Interface mutations in a minibinder against Cas2

The target is the CRISPR-associated endoribonuclease Cas2 from Bacteroidales.

Target sequence: MHILVTYDVDTTSKEGARRLRHVAKACIDYGQRVQNSVFECEVTEAQYCLLIERIKRIIDMSLDSVRFYILNKNENKRVKVIGVETAYKVNNALII

Starting binder sequence: PSKIERKILAILDEMAELVKKFNKEARRFHRNARDLVKDFIKGGIFKSSRLTRQALDAVREAKRKLKKAKDSDEAADIVLDLIDAIHKIAAQ

Folding the sequences together gives this model.
């Protein structure tokens, strides 16, 4: 399965910054960061279910939101990138 | 639950005492880790004694680190790293 994971984690606190870091760590196991809070991941159906459960244990359900978009082969080909390509953009300055 | 699985849960319960001195966020992550392990045991997610042993080693290490944790930030990271390790073991 090809999925897009997008997240909006409340980082107004040190605790929120920690949650943001750990959500990113979970997504890195299965894919690449394409924007600061957006990952393109490749997972089996079982890994998808486990990833959802993993992220649920990290986030604050009252403050944070995470979206999972299941993509097909044609949807992956419809991505248009403008500006800096981030496929190799591992930015240590975004380590929180 | 197996004998090893009961040991895992017992260690998580012992960790509850260690997290009492830390903030609400660290205590919440500990509850999340305990609930995660309970769900995985109930669902038969640890398919072998090898995987169950790895989970036991992970909770033992987390407890050891938690005893030495200096503040709530360190405690929260230790427990989140445990959640991460448990998920990686389950995904094997």
């Amino acid at each position: 399965m090809h999925i897009l994971v997008t997240y909006d984690v409340d980082t107004t606190s040190k605790e929120g910054a920690r949650r943001l870091r750990h959500v990113a760590k979970a997504c890195i196991d299965y894919g690449q960061r394409v924007q600061n809070s957006v990952f393109e991941c490749e997972v089996t159906e079982a890994q998808y279910c486990l990833l959802i459960e993993r992220i649920k244990r990290i986030i604050d359900m009252s403050l944070d939101s995470v979206r999972f978009y299941i993509l097909n082969k044609n949807e992956n080909k419809r991505v248009k990138v403008i500006g800096v390509e981030t496929a190799y953009k591992v930015n240590n300055a975004l380590i929180i | 639950p197996s004998k090893i699985e009961r040991k895992i849960l017992a260690i998580l319960d012992e960790m509850a005492e260690l997290v009492k001195k830390f903030n609400k966020e660290a205590r919440r992550f500990h509850r999340n880790a305990r609930d995660l392990v309970k769900d995985f045991i109930k669902g038969g997610i640890f398919k072998s004694s090898r995987l169950t042993r790895q989970a036991l080693d992970a909770v033992r290490e987390a407890k050891r680190k938690l005893k030495k944790a200096k503040d709530s930030d360190e405690a929260a990271d230790i427990v989140l790293d445990l959640i991460d390790a448990i998920h990686k073991i389950a995904a094997q």

None of the binders described here has been made or assayed, and all structures and binding effects are computed predictions.

1. Relative to the starting design, which serves as the first parent, E25L is predicted to make a far poorer binder. Glu25, on binder helix 2, rests against target Glu15, whereas the leucine variant has no reliable placement on Cas2. That contact alone does not explain so large a loss, and the mutation is dropped.

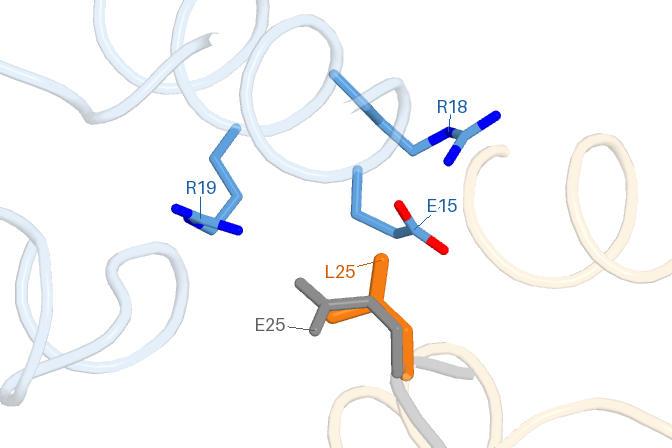
E25L near target Glu15, Arg18 and Arg19, with the old side chain in gray, the new one in orange and target residues in blue. Throughout, dashed lines are the polar contacts of just the one model drawn; the discussion ignores those that don't recur across predictions.

2. R28Q strengthens predicted binding. Arg28, on binder helix 2, hydrogen-bonds to the backbone of target Ile59 but brings its positive charge close to target Arg19. Gln28 makes no lasting contact, and binder His87 loses its packing against target Glu53. Relief of charge repulsion plausibly outweighs these losses, and the variant becomes the parent.

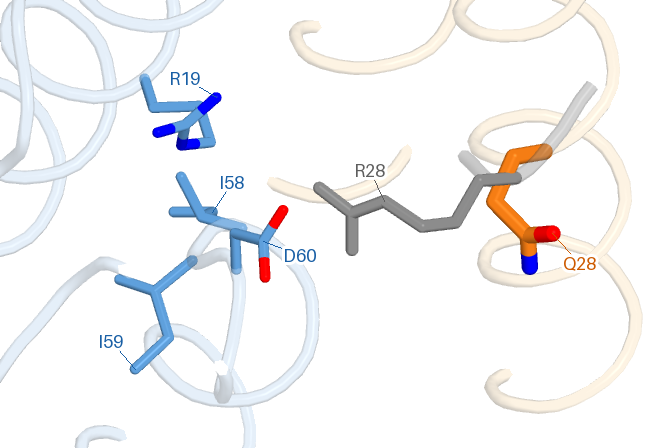
R28Q near target Arg19, Ile58, Ile59 and Asp60.

3. For this binder, E25K with D84L is expected to hinder binding severely. In the parent, Glu25 forms a salt bridge with target Arg18, while Asp84, on helix 4, pairs with target Arg54 and hydrogen-bonds to target His22. Without these acids, no convincing complex emerges. Lost charge complementarity is a likely cause, although the two effects cannot be separated. Neither mutation is kept.

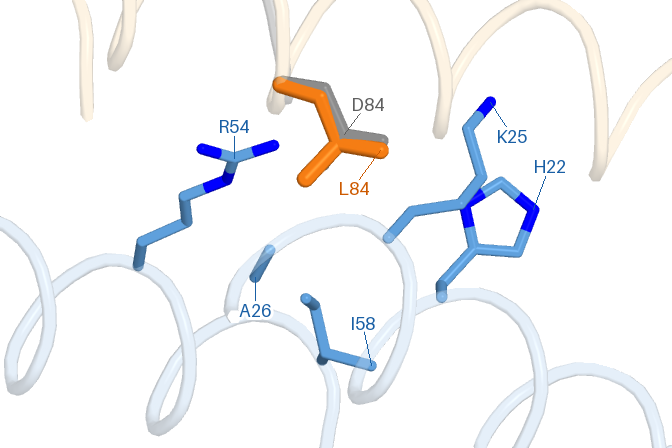
D84L overlaid on the parent's pose, with target His22, Lys25 and Arg54.

4. F29R and D35S together make a better predicted binder than the parent. On binder helix 2, Phe29 lies against target Ile58; Arg29 preserves that packing and adds hydrogen bonds to the target backbone at Arg57 and Ile58. Binder residue 35 only grazes Arg57, whether aspartate or serine. Binder Asn32 now bonds to Arg57 through its own backbone instead of the target's, and binder Asp73 stops packing against target Lys14. The new hydrogen bonds may contribute, but neither mutation is isolated. Both are carried forward.

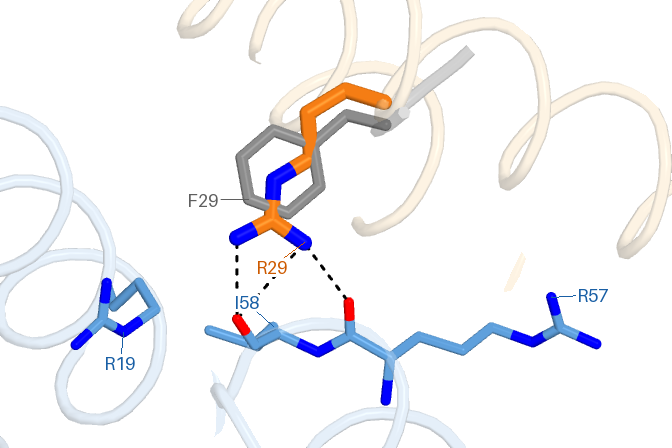
F29R near target Arg19, Arg57 and Ile58.

5. D77E greatly weakens modelled binding. Asp77, on binder helix 4, forms salt bridges with target Arg18 and Arg21 and a hydrogen bond with target His22. Glutamate has the same charge and only one more methylene group, yet the variant's position on Cas2 becomes uncertain. The extra length may be awkward in this particular parent, though the contacts do not show why. Asp77 stays.

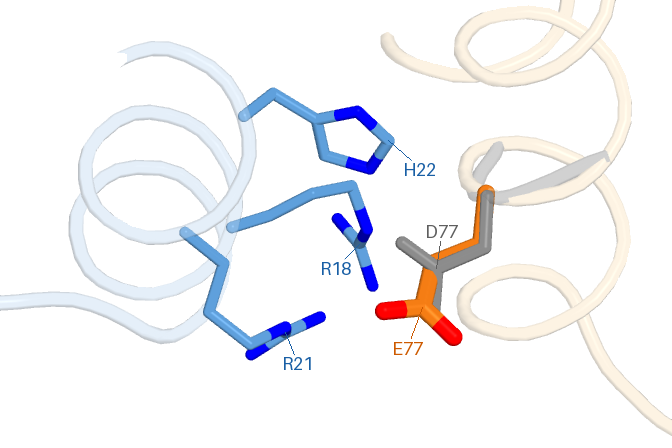
D77E overlaid on the parent's pose, with target Arg18, Arg21 and His22.

6. A90P is predicted to hinder binding severely. Ala90, near the end of binder helix 4, touches target Leu50, and the proline variant has no dependable bound arrangement. Proline lacks the amide hydrogen used in helical hydrogen bonding and may distort this end of the helix. The parent is retained.

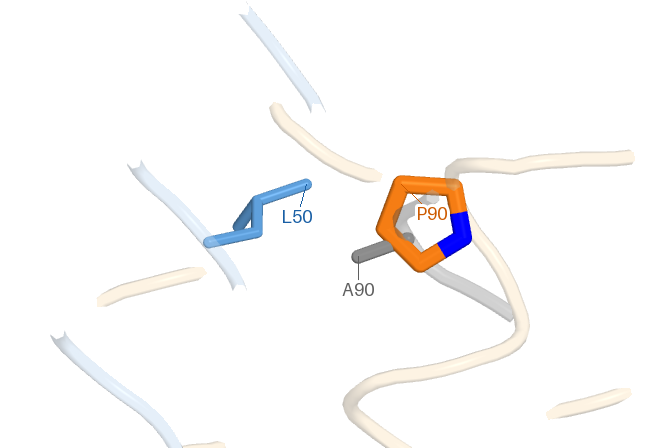
A90P overlaid on the parent's pose, with target Leu50.

7. Compared with the parent, Q28R with L36A gives a much poorer predicted binder. Binder Gln28 has no persistent partner, while Leu36, also on helix 2, leans on target Arg57; the variant cannot be placed with confidence. Restoring Arg28 may revive the repulsion with target Arg19, but the side chain at 36 shrinks at the same time, so the cause is unresolved. The pair is discarded.

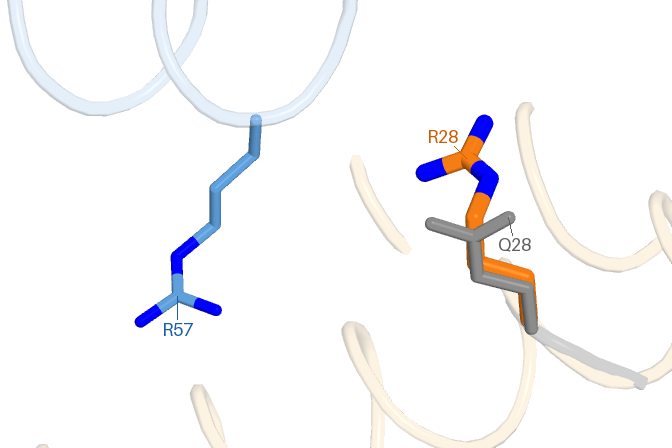
Q28R overlaid on the parent's pose, with target Arg57.

8. R29N, D77E and H87F together strengthen computed binding. Binder Asn29 gives up the contacts of Arg29 with target Arg57 and Ile58. Binder Glu77 keeps the interactions of Asp77 and adds packing against target His22, while binder Asp73 ceases to pack against target Arg18. On helix 4, where His87 meets only target Arg54, Phe87 spreads across target Leu50, Glu53, Arg54 and Arg57. Its ring plausibly suits the leucine and the aliphatic stems of the charged residues, although it cannot be given sole credit. All three mutations enter the parent, including the D77E that is so costly alone in variant 5.

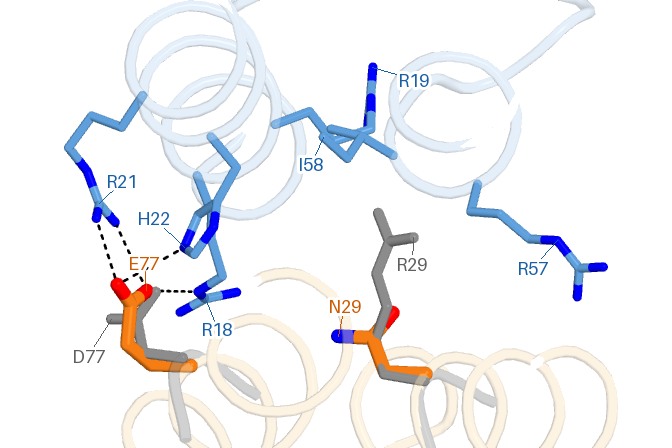
D77E and R29N near target Arg18, Arg21, His22, Arg57 and Ile58.

9. A76I with E77D is expected to hinder binding. Ile76, on binder helix 4, rests on target Arg18 just as alanine does. Binder Asp77 retains the salt bridges to target Arg18 and Arg21 but loses its packing and the hydrogen bond to target His22. The binder backbone gains a hydrogen bond from Ala91 to target Gln47 and loses one from Asp73 to Arg18. A poorer fit around Arg18 and His22 may be responsible, and neither mutation is adopted.

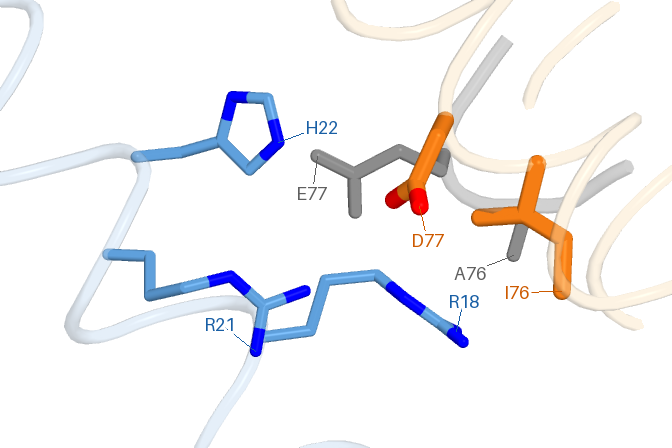
E77D and A76I near target Arg18, Arg21 and His22.

10. Relative to the parent, I83D with F87D makes a far poorer binder in the prediction. Ile83, on binder helix 4, only brushes target Arg57, whereas both new aspartates form salt bridges with it. However, Asp87 packs only against target Arg54, binder Asn32 and Asp39 lose their bonds to Arg57, and binder Ala90 leaves target Leu50. The new charge pairs seem to displace existing interactions while sacrificing nonpolar coverage. The parent stands.

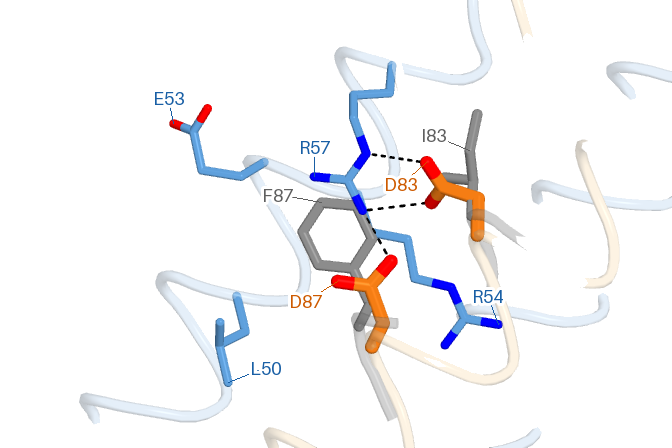
F87D and I83D near target Leu50, Glu53, Arg54 and Arg57.

11. E25K with N32Y sharply weakens predicted binding. In the parent, Glu25 pairs with target Arg18 despite lying near target Glu15, and the backbone of Asn32 hydrogen-bonds to target Arg57. The variant yields no trustworthy complex. Lysine might suit Glu15 but would repel Arg18, and the bulky tyrosine could also disturb the seating of helix 2. Both mutations are set aside.

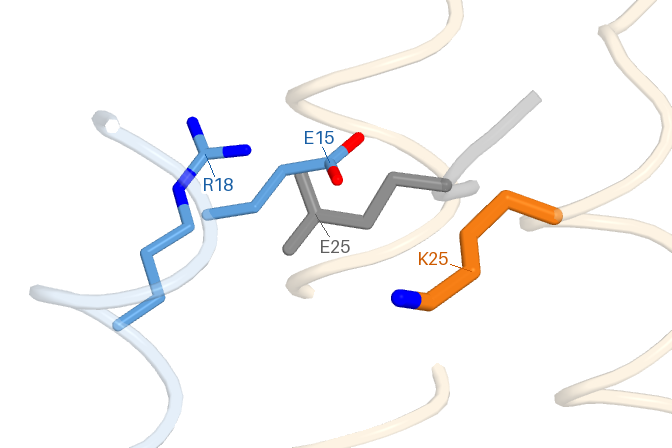
E25K near target Glu15 and Arg18.

12. For this binder, H30Y with L36A is predicted to help binding. Residue 30, on binder helix 2, makes no consistent target contact before or after, and Ala36 still touches target Arg57. Binder Asn32 gains packing against Arg57 and a hydrogen bond to its backbone, while binder Phe40 reaches target Leu50. The smaller alanine may let the helix settle more closely, although an indirect effect of Tyr30 cannot be excluded. This variant becomes the parent, so L36A, also present in variant 7, is acceptable in at least this setting.

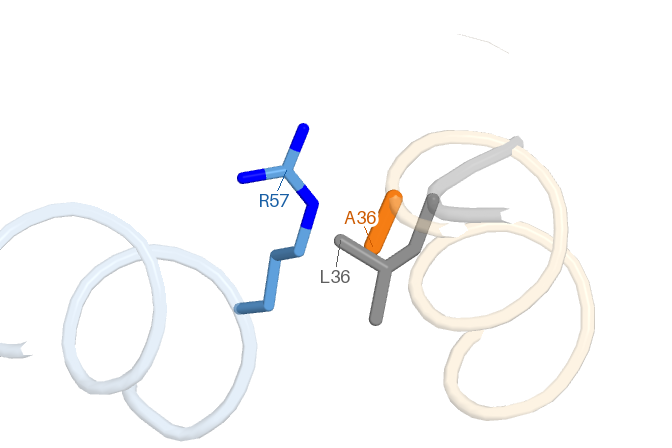
L36A near target Arg57.

13. E77L makes a much poorer modelled binder than the new parent. Leucine still lies against target Arg18 but cannot reproduce the glutamate's salt bridges to target Arg18 and Arg21 or its hydrogen bond to target His22. Binder Glu25 and Ala76 also lose their packing against Arg18. This single mutation suggests that the basic patch needs a carboxylate, and Glu77 is retained.

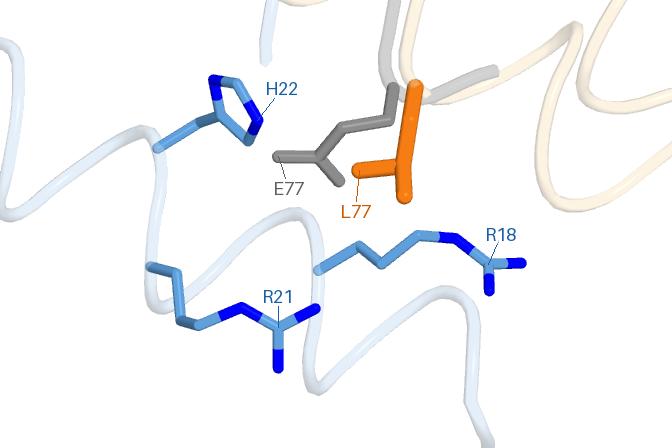
E77L near target Arg18, Arg21 and His22.

14. A36Q with F87L greatly weakens computed binding. Binder Ala36 and Phe87 both meet target Arg57, with the ring also covering target Leu50, Glu53 and Arg54. With both replaced, the binding geometry is no longer well defined. Leucine may cover less of this surface, or glutamine may fit poorly beside Arg57. Neither is carried forward.

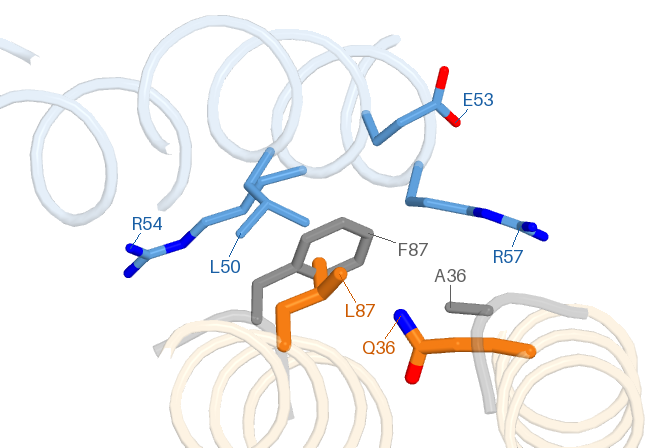
F87L and A36Q near target Leu50, Glu53, Arg54 and Arg57.

15. E77D is predicted to be roughly binding-neutral. Binder Asp77 keeps the salt bridges to target Arg18 and Arg21 and the hydrogen bond to target His22. It loses packing against His22, while binder Asp73 gains packing against Arg18. Either acid therefore serves here, unlike in variant 5, which hints that A76I contributes to the loss in variant 9, albeit in a different background. The parent keeps Glu77.

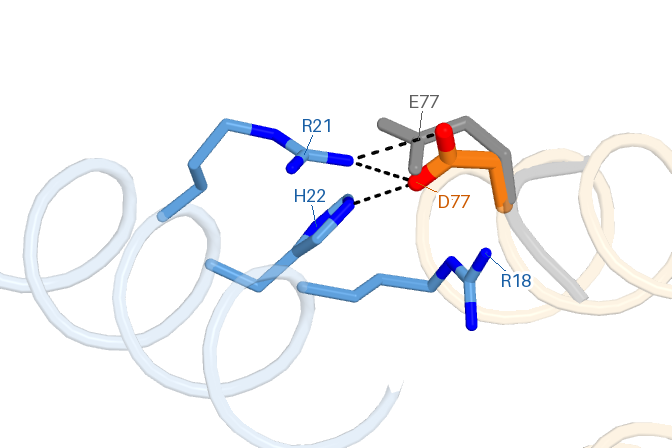
E77D near target Arg18, Arg21 and His22.

16. Against the parent, E25K with D73E is expected to give a far poorer binder. Binder Glu25 and Asp73, the latter on helix 4, both form salt bridges with target Arg18, and Asp73 also pairs with target Lys14. No credible placement is found for the variant. Since D73E preserves charge and every variant containing E25K fares badly, the charge reversal is the likelier cause, though it is never examined alone. The parent is unchanged.

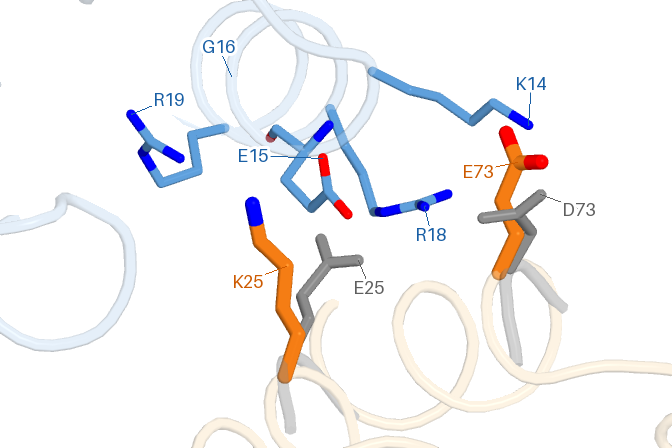
E25K and D73E overlaid on the parent's pose, with target Lys14, Glu15, Arg18 and Arg19.

17. E77D with F87D severely weakens predicted binding. Binder Asp77 keeps its salt bridges but loses contact with target His22. Binder Asp87 pairs with target Arg57, yet its packing shrinks to target Arg54, and binder Asn32, Ser35 and Asp39 lose bonds to Arg57. Because E77D alone is about neutral in this parent, F87D probably drives the loss, in keeping with variant 10. Both mutations are dropped.

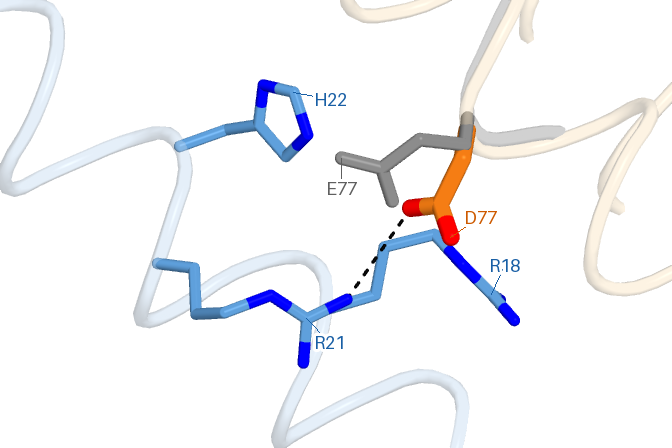
E77D with target Arg18, Arg21 and His22.

18. A76E, E77Y and K88Y together are computed to hinder binding greatly. Binder Glu76 gains a salt bridge to target Arg18 but approaches the like charge of target Glu15. Binder Tyr77 packs against and hydrogen-bonds to target Arg21, forfeiting the glutamate's salt bridges and its bond to target His22. Farther along helix 4, Tyr88 touches target Asp29 without the salt bridge of Lys88. Binder Asp73 gains packing against Arg18, but binder Glu25 and Leu80 lose their hold on it. Losing the acid at 77 probably contributes, as in variant 13, and none of these mutations is kept.

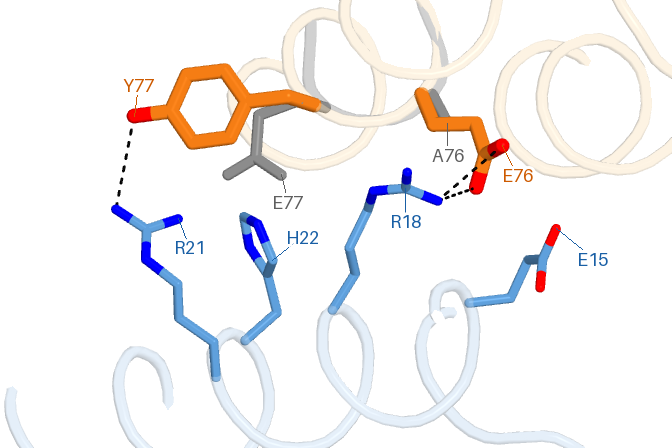
E77Y and A76E near target Glu15, Arg18, Arg21 and His22.

The best design overall is variant 12, which differs from the start by R28Q, F29N, H30Y, D35S, L36A, D77E and H87F. It is predicted to bind far better than the starting design, and its interface is modelled with confidence.

Final binder sequence: PSKIERKILAILDEMAELVKKFNKEARQNYRNARSAVKDFIKGGIFKSSRLTRQALDAVREAKRKLKKAKDSDEAAEIVLDLIDAIFKIAAQ

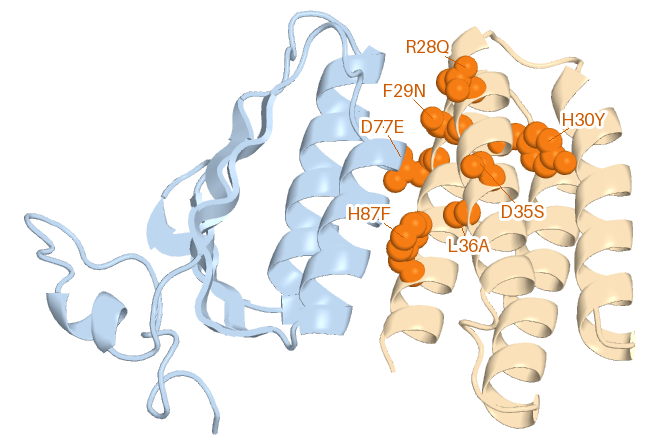
The final complex, with the target in pale blue, the binder in pale orange and the side chains that differ from the start as orange spheres.

The predictions favor a binder whose helices 2 and 4 present acids to the basic helical surface of Cas2. Binder Glu25, Asp73 and Glu77 surround target Arg18, with Asp73 also reaching target Lys14 and Glu77 reaching target Arg21 and His22. Single mutations support the acids at 25 and 77 most directly, and whether side-chain length matters at 77 depends on the surrounding sequence. Binder Ala76 and Leu80 add nonpolar packing against Arg18. Farther along, binder Asp81 and Asp84 pair with target Lys25, Asp84 also with target Arg54, and binder Lys88 with target Asp29.

Around target Leu50, Glu53, Arg54 and Arg57, the predictions favor broad nonpolar coverage, supplied by an aromatic ring at binder position 87 and supported by Phe40, Ile83 and Ala90. Binder Asn32, Ser35 and Asp39 provide the polar partners for Arg57, beside a small residue at 36, although the evidence for this region comes mostly from combined mutations. The predictions disfavor positive charge at binder positions 25 and 28, near target Arg18 and Arg19, as well as an uncharged side chain at 77, proline at 90, and an acid at 87 that gains a salt bridge at the expense of packing.